Q: The target is an EthD domain-containing protein.

Target sequence: MSTKAMGPSPTGLLLLSTWLPDELHDAFSGWCDDHHRELLTVPGFMRARRLAFVEGSAAGDDAQFLTMYETADLAVLSSDPYVEHGRNSGGLPEFLRGKLRMARLDCELESATPVDWWSGTAFSEILMITRPEGAPFPGSGAAATDALPITVRSYRASQGPRVRLAESLGDAPAHDAITASEHWSRWRCVFEESAPAGAF

Starting binder sequence: SRRRRRRARRERRRYFRKIRRLLKGVKDNISVYNGLVVLAQRLPENPTEEQIDEVVEEFMEKWGGLVSAKTAKKVIKLILKILKLSR

The predicted pose of the binder on its target:
């Protein structure tokens, strides 16, 4: 169990939502494990998580997996080492070509509760709320769940949407109603690794 | 097994609800809860009462104005039960 994150809290977040045929889920997960570890060697990548979909408000159009990378800041995602890694990686494996739908959000942190949220605390579920456009999320408002979250973070994505993540130590109950313009989804962590100490 | 995993999830949810009730109305309860989780994770799997009391004392130095030592200790013990079920 991780005891404590080193250094300042990351302000960057790469979110990748993926859709693919059910029969490819195991092979995809195996490939992802190695791919996550490779990205953690890029300077500024601090933690990788992959989460499996539990439920959401998009009526069957929710992604099946969510991949999250916390980065030192947003600029990591346009840095020379990151771009060079992408060029050298060789792209998607053959078994995924034409089978994988993906959506990407490059996010910058706007607020967190606690402010010092980067404590290395383990958790197993995330409630994600997205706004396609509009005002920032209200301050530290808690997600509507039966369990208290251990962190709540709000981000602005370069692509336009805003994203709020409420992280829970264990299984979270279903989400309460939100505004009509917001979408929610619940995710269970199935992979988590942090960059080695001193990689920054 | 599936049956064992379902029972563990129900037990964890019961403990989560107890924590929420104990911290209901506490100012900044997300930050308080995060602090308690961080401290509980530093404890060994089967901590002594003295080890728990030391962590509660450390917690009270930062959050003593927001929640009582008695409540903090109850929450830490519930967190420890949740952590055991996640193994």
């Amino acid at each position: 169990m991780s005891t404590k994150a080193m250094g300042p809290s990351p302000t960057g977040l790469l979110l990748l939502s993926t859709w693919l045929p059910d029969e490819l889920h195991d092979a995809f997960s195996g490939w992802c494990d190695d791919h996550h570890r490779e990205l953690l060697t890029v300077p500024g990548f601090m933690r990788a998580r992959r989460l499996a979909f539990v439920e959401g408000s998009a009526a069957g159009d929710d992604a099946q997996f969510l991949t999250m990378y916390e980065t030192a800041d947003l600029a990591v995602l346009s840095s020379d080492p990151y771009v060079e890694h992408g060029r050298n990686s060789g792209g998607l494996p053959e078994f995924l070509r034409g089978k994988l739908r993906m959506a990407r959000l490059d996010c910058e942190l706007e607020s967190a509760t606690p402010v010092d949220w980067w404590s290395g605390t383990a958790f197993s579920e995330i409630l994600m709320i997205t706004r396609p456009e509009g005002a920032p999320f209200p301050g530290s408002g808690a997600a509507a769940t039966d369990a208290l979250p251990i962190t709540v973070r709000s981000y602005r994505a370069s692509q336009g949407p805003r994203v709020r993540l409420a992280e829970s130590l264990g299984d979270a109950p279903a989400h309460d109603a939100i505004t009509a313009s917001e979408h929610w989804s619940r995710w269970r962590c199935v992979f988590e690794e942090s960059a080695p100490a001193g990689a920054f | 097994s599936r049956r064992r995993r379902r029972r563990a999830r129900r037990e964890r949810r019961r403990y989560f609800r107890k924590i929420r009730r104990l911290l209901k109305g506490v100012k900044d309860n997300i930050s308080v809860y995060n602090g308690l989780v961080v401290l509980a994770q530093r404890l060994p799997e089967n901590p002594t009462e003295e080890q728990i009391d030391e962590v509660v004392e450390e917690f009270m130095e930062k959050w003593g104005g927001l929640v009582s030592a008695k409540t903090a200790k109850k929450v830490i013990k519930l967190i420890l039960k949740i952590l055991k079920l996640s193994r």

A: All structures and binding effects discussed here are computed predictions, not measurements.

Q: Binder R20, in helix 1, rests against target D146 and hydrogen-bonds to the backbone of T145. Is R20->Q worth synthesizing for tighter binding?

A: Probably not; predicted binding is about the same. Glutamine makes the same contacts, suggesting that they don't need arginine's charge. The starting design remains the reference, the best so far, on which each mutant is built.

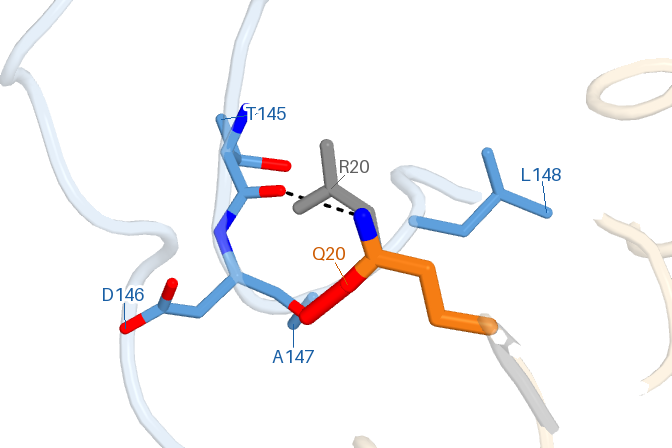
R20->Q beside target T145 to L148, with the old side chain gray, the new one orange and target residues blue. Each close-up shows one of several predicted models, with close polar atoms joined by dashes; the discussion ignores those that don't recur across predictions.

Q: In binder helix 2, I30 lies against target T113 and P149, while Q41 grazes target T121, A122 and L169. Would I30->D + Q41->A compromise the hold?

A: Yes, it is predicted to, severely. No reliable bound arrangement emerges. A charge in place of a nonpolar contact may be costly, but the replacements can't be judged separately.

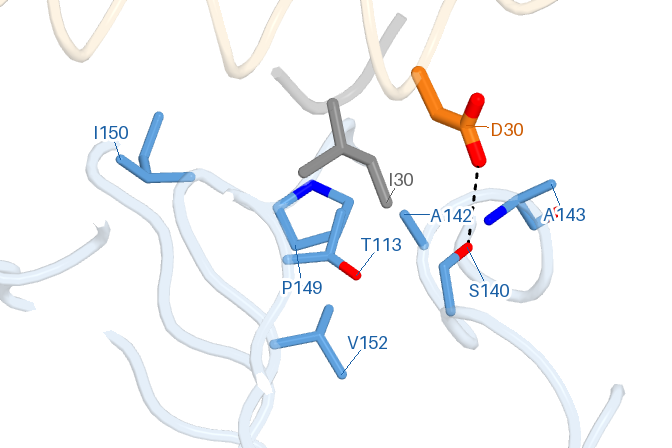
I30->D near target T113, P149 and I150.

Q: Binder F59, in helix 3, and S86, in helix 4, have no consistent target contact. What's F59->H + S86->M likely to do to binding?

A: It is predicted to enhance it, and this mutant becomes the reference. H59 still has no regular partner, but M86 reaches target L169. That added hydrophobic contact may explain the gain, though H59 could also contribute.

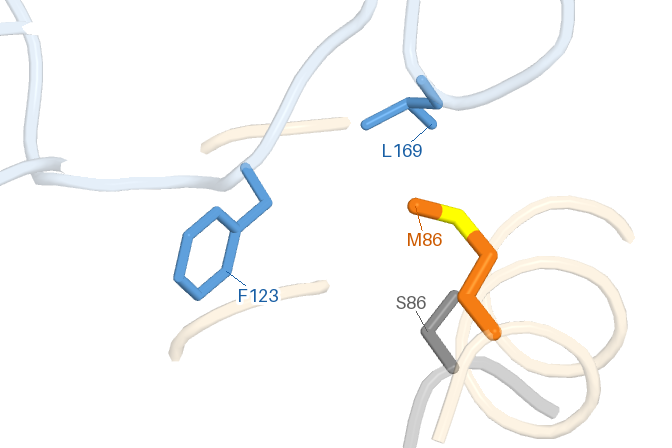
S86->M near target F123 and L169.

Q: In binder helix 2, S31 touches target P114, and Y33 lies along target L148, P149 and I150. Say whether S31->A + Y33->F raises binding.

A: It doesn't; it lowers predicted binding. Both positions keep their partners, although binder V37 loses contact with target I150. Each replacement removes a hydroxyl, but the contacts don't show whether either one matters.

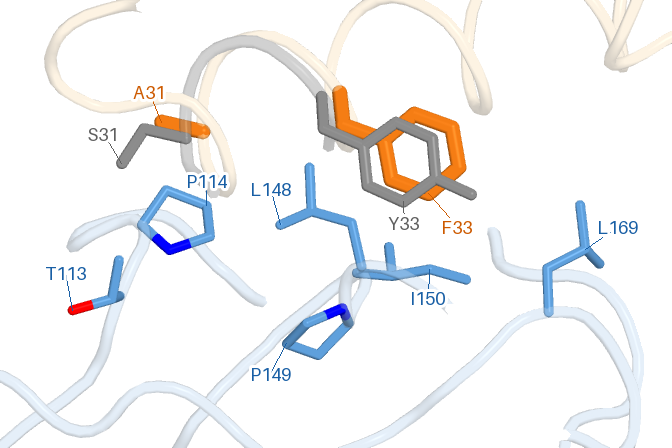
S31->A + Y33->F near target P114 and L148 to I150.

Q: Binder S31 and N34 both touch target P114, and N34, also in helix 2, hydrogen-bonds to the backbone of target I150. Is S31->L + N34->T worth making?

A: No, it is expected to bind far worse, and its placement on the target is uncertain. Threonine may be too short for asparagine's hydrogen bond, or leucine may crowd the proline.

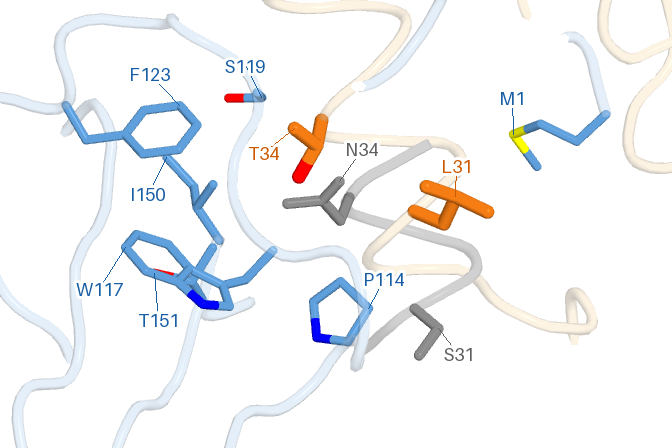
S31->L + N34->T near target P114, I150 and T151.

Q: Binder R17, in helix 1, leans on target D146, and binder N34 has that bond to the target backbone. Would R17->Y + N34->L loosen the hold?

A: Yes, the predicted hold is much weaker, with no dependable picture of the complex. Leucine is close to asparagine in size, but its side chain can't hydrogen-bond. That is a plausible cause, although the tyrosine may share the blame.

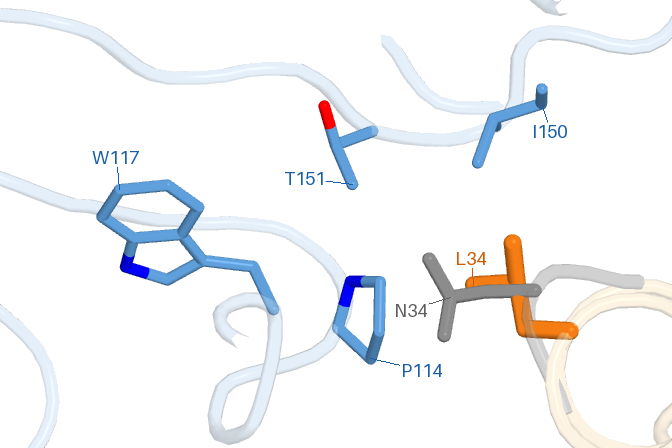
N34->L near target P114, W117, I150 and T151.

Q: Binder F16, in helix 1, sits against target A147, L169 and G170. What should F16->Q do to binding?

A: Strengthen it, by prediction, so this is the new reference. Q16 touches target A147, G170 and D171 and hydrogen-bonds to the backbone of L169 and D171. Binder R13 also gains a salt bridge to target D171. This loop's available backbone groups seem better served by an amide than by a nonpolar ring.

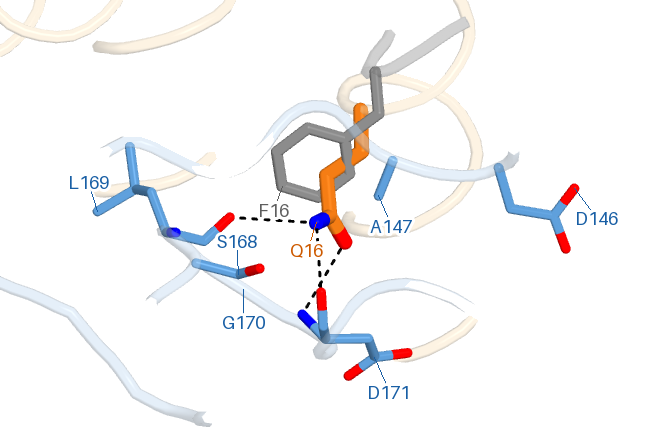
F16->Q near target A147 and L169 to D171.

Q: Binder L23, in helix 1, contacts target L148, and binder Q41 now contacts target T121. Does L23->I + Q41->I raise binding?

A: It doesn't; predicted binding falls steeply, and the new contacts can't be trusted. Isoleucine branches close to the backbone and may fit poorly at either helical site, but the cause is unresolved.

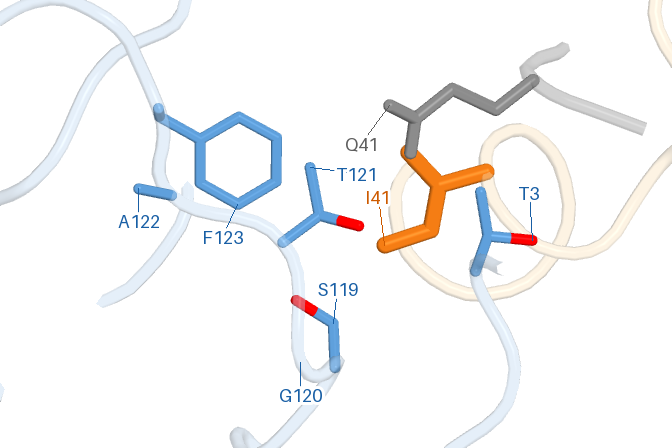
Q41->I near target G120, T121 and A122.

Q: Binder R42, in helix 2, has no lasting target contact, while I82, in helix 4, touches target L169. Is R42->L + I82->M worth synthesizing?

A: Probably not; computed binding looks unchanged, so the reference stays. L42 reaches target T3 and M82 keeps target L169, but binder Q41 and I79 lose their respective contacts with target T121 and L169. Gains and losses may cancel.

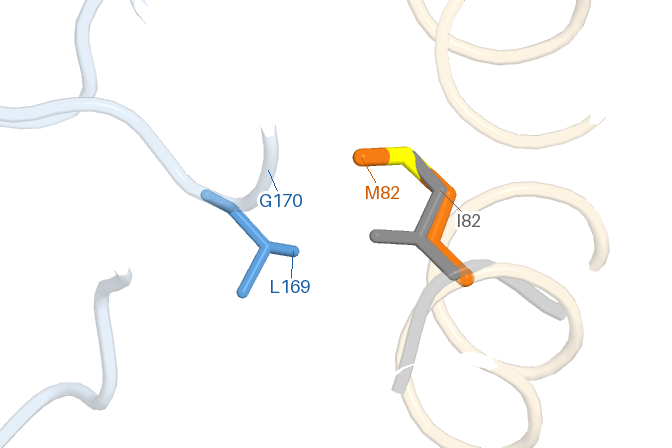
I82->M beside target L169 and G170.

Q: Binder I82 and its neighbor L83 both rest on target L169. Would I82->Y + L83->M compromise the hold?

A: Yes, a weaker hold is predicted. Both keep that contact, and Y82 adds target G170 and a hydrogen bond to the D171 backbone. However, binder R13 loses its salt bridge and binder Q16 loses target G170. The bulky tyrosine may compete with helix 1 for this loop.

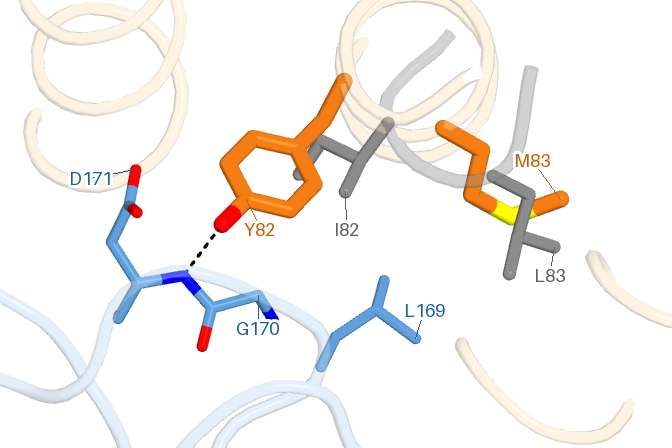
I82->Y + L83->M beside target L169 to D171.

Q: In binder helix 1, R13 forms the salt bridge with target D171, and R20 contacts target T145 and D146. What's R13->N + R20->A likely to do?

A: It is expected to enhance binding, and both replacements join the reference. N13 hydrogen-bonds to the side chain and backbone of target D171, while A20 settles against target A147. Binder Q16 gains a bond to the target G170 backbone, though binder R12 loses its salt bridge to target D171. Shorter side chains may let the helix fit these loops more closely, but neither replacement can be credited alone.

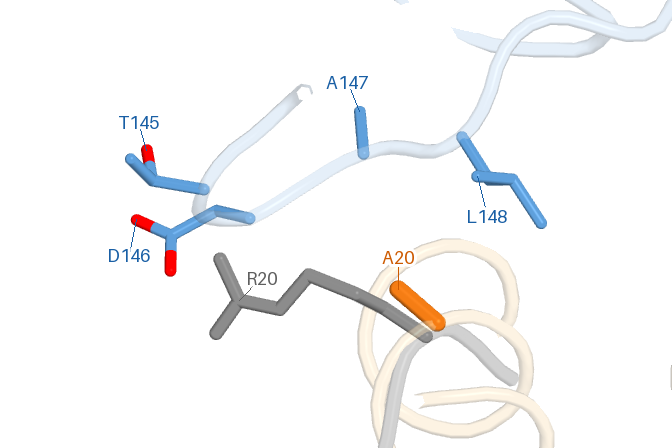
R20->A beside target T145 to L148.

Q: Binder M86 now rests on target F123. Say whether M86->V raises binding.

A: It doesn't; modelled binding drops. V86 only brushes target L169, and binder Q41 loses its contact with target T121 and its hydrogen bonds to the G120 and A122 backbone. Valine is hydrophobic too, so methionine's reach is probably what counts.

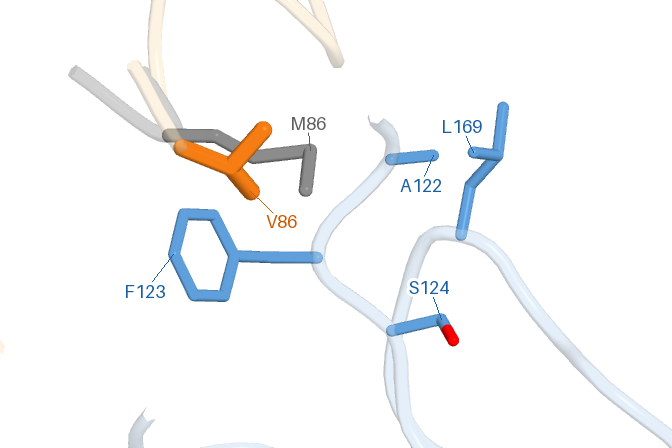
M86->V near target F123 and L169.

Q: Binder R9, in helix 1, touches target D171 near the like-charged target R188. Binder Q16 touches target A147 and bonds to the G170 and D171 backbone. Is R9->K + Q16->Y worth making?

A: No, its predicted binding is far worse. K9 forms a salt bridge with target D171 but stays near R188. Y16 hydrogen-bonds to target S168 and the L148 backbone, giving up glutamine's bonds to the loop. That trade may be the problem, though the lysine's effect isn't separated out.

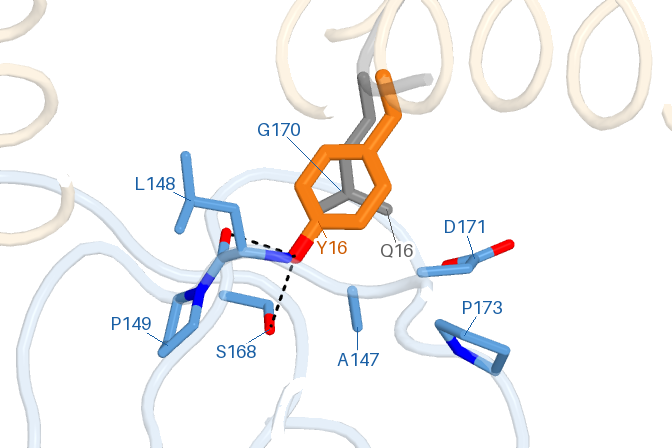
Q16->Y among target A147, L148, S168, G170 and D171.

Q: In binder helix 2, N29 contacts target L148, and V38 skims target S119 and T121. Would N29->P + V38->P weaken the hold?

A: Yes, greatly, according to the prediction. P29 still touches target L148, P38 has no stable partner, and binder Q41 loses its bonds to the target backbone. Proline lacks the backbone NH that a helix uses, so it may distort helix 2, especially at the more interior position 38.

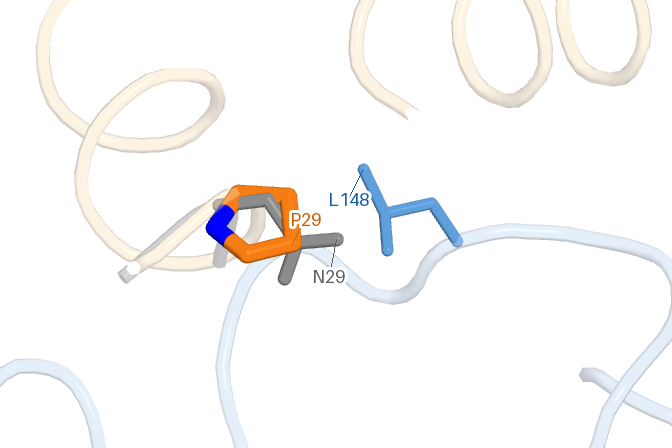
N29->P beside target L148.

Q: Binder R12, in helix 1, now only grazes target S124, L169 and G170. What's R12->K likely to do to binding?

A: Likely nothing; the prediction is about level, and the reference stands. K12 hydrogen-bonds to target S124 and binder M86 gains target A122, perhaps offset by binder Q41 losing its bond to that alanine's backbone.

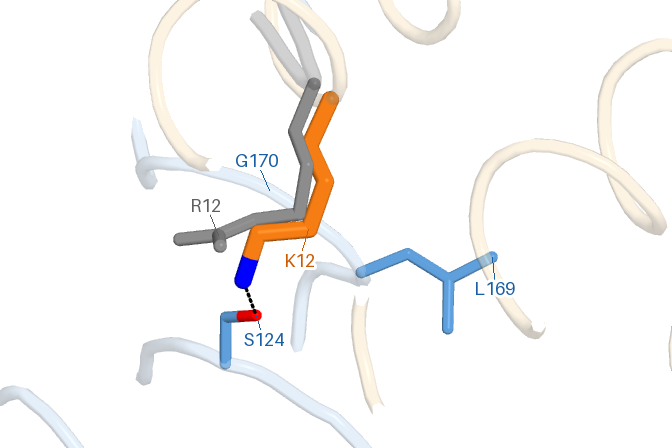
R12->K near target S124, L169 and G170.

Q: Binder N34 still touches target P114 and bonds to the I150 backbone. Say whether N34->D raises binding.

A: It doesn't; it sharply lowers predicted binding. D34 keeps the proline contact but loses the hydrogen bond, and binder Q41 loses its backbone bonds too. Aspartate has nearly asparagine's shape but carries a charge and lacks the donor NH2. This suggests that the site needs a well-placed hydrogen-bond donor, consistent with the threonine and leucine mutants.

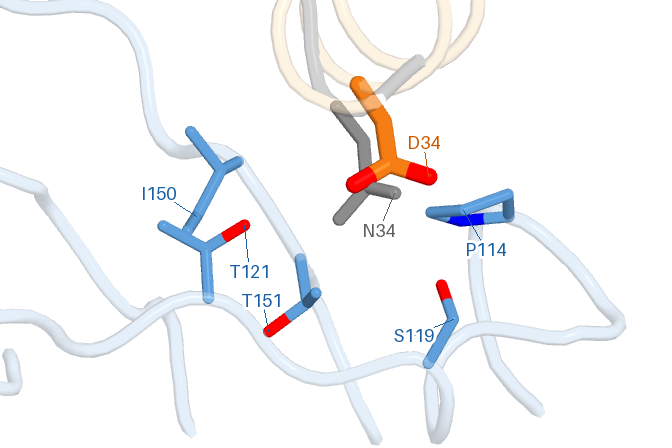
N34->D near target P114, I150 and T151.

Q: Binder R17 lies against target D146. Is R17->M worth synthesizing?

A: No, it is predicted to bind worse. M17 touches target D146 and A147, while binder Q41 again loses its backbone bonds. A positive charge near the aspartate may help, even without a direct salt bridge.

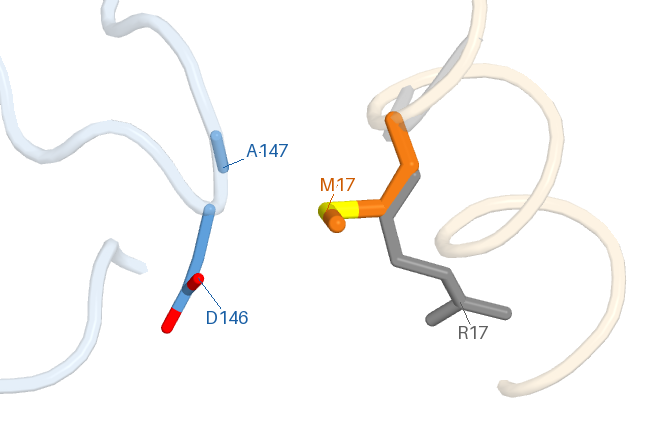
R17->M beside target D146 and A147.

Q: Binder Q16 bonds to the target backbone at G170 and D171, and binder N34 does so at I150. Would Q16->R + N34->A compromise the hold?

A: Yes, a large loss is predicted. R16 keeps the bond to target D171 but not G170, and binder N13 loses its contacts with target D171. A34 touches target P114 and I150 without a hydrogen bond. Arginine may displace its neighbor, and alanine has no side-chain donor, so either could be responsible.

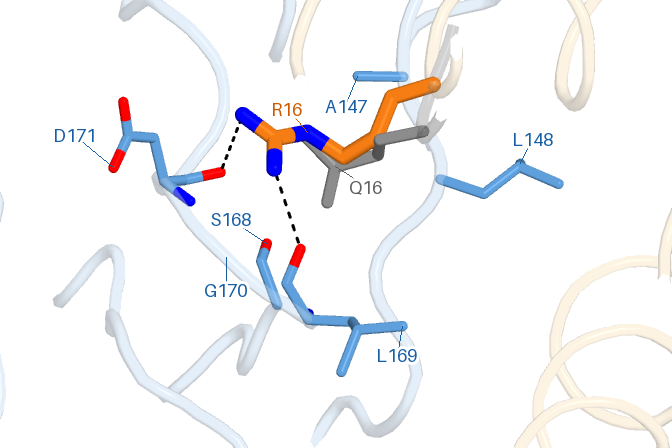
Q16->R near target A147 and S168 to D171.

Q: Which design comes out best overall?

A: The one carrying R13->N + F16->Q + R20->A + F59->H + S86->M. It is predicted to bind far better than the start, with a confidently modelled interface.

Its sequence: SRRRRRRARRERNRYQRKIARLLKGVKDNISVYNGLVVLAQRLPENPTEEQIDEVVEEHMEKWGGLVSAKTAKKVIKLILKILKLMR

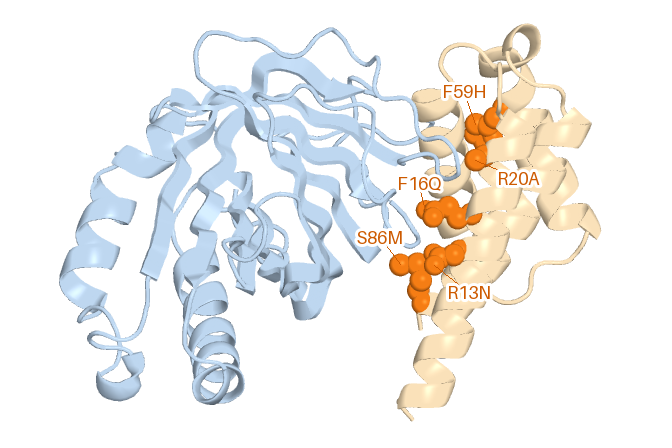
The whole final complex, with the target pale blue, the binder pale orange and the side chains that differ from the start as orange spheres.

Q: What does this target want from a binder?

A: The predictions favor neutral amides that hydrogen-bond to the target's backbone. The clearest cases are binder Q16, at target G170 and D171, and binder N34, at target I150. Binder N13, at target D171, and binder Q41, at target G120 and A122, fit the pattern, though neither position is changed alone.

Around those bonds, the favored design has nonpolar contacts. Binder L23, I30 and Y33 cover the target's L148 to I150 stretch, a small binder A20 meets target A147, and binder I82 meets target L169. Position 86 appears to need a long hydrophobic side chain to reach target F123, and position 17 does better with arginine than methionine beside target D146.

The predictions argue against removing the amide at binder position 34 or shortening 86. Less certainly, since these come from paired replacements, they disfavor a charge at 30, tyrosine or arginine at 16, tyrosine at 82, isoleucine at 23 and 41, and proline in helix 2. An added contact is not expected to help much if it costs an existing one.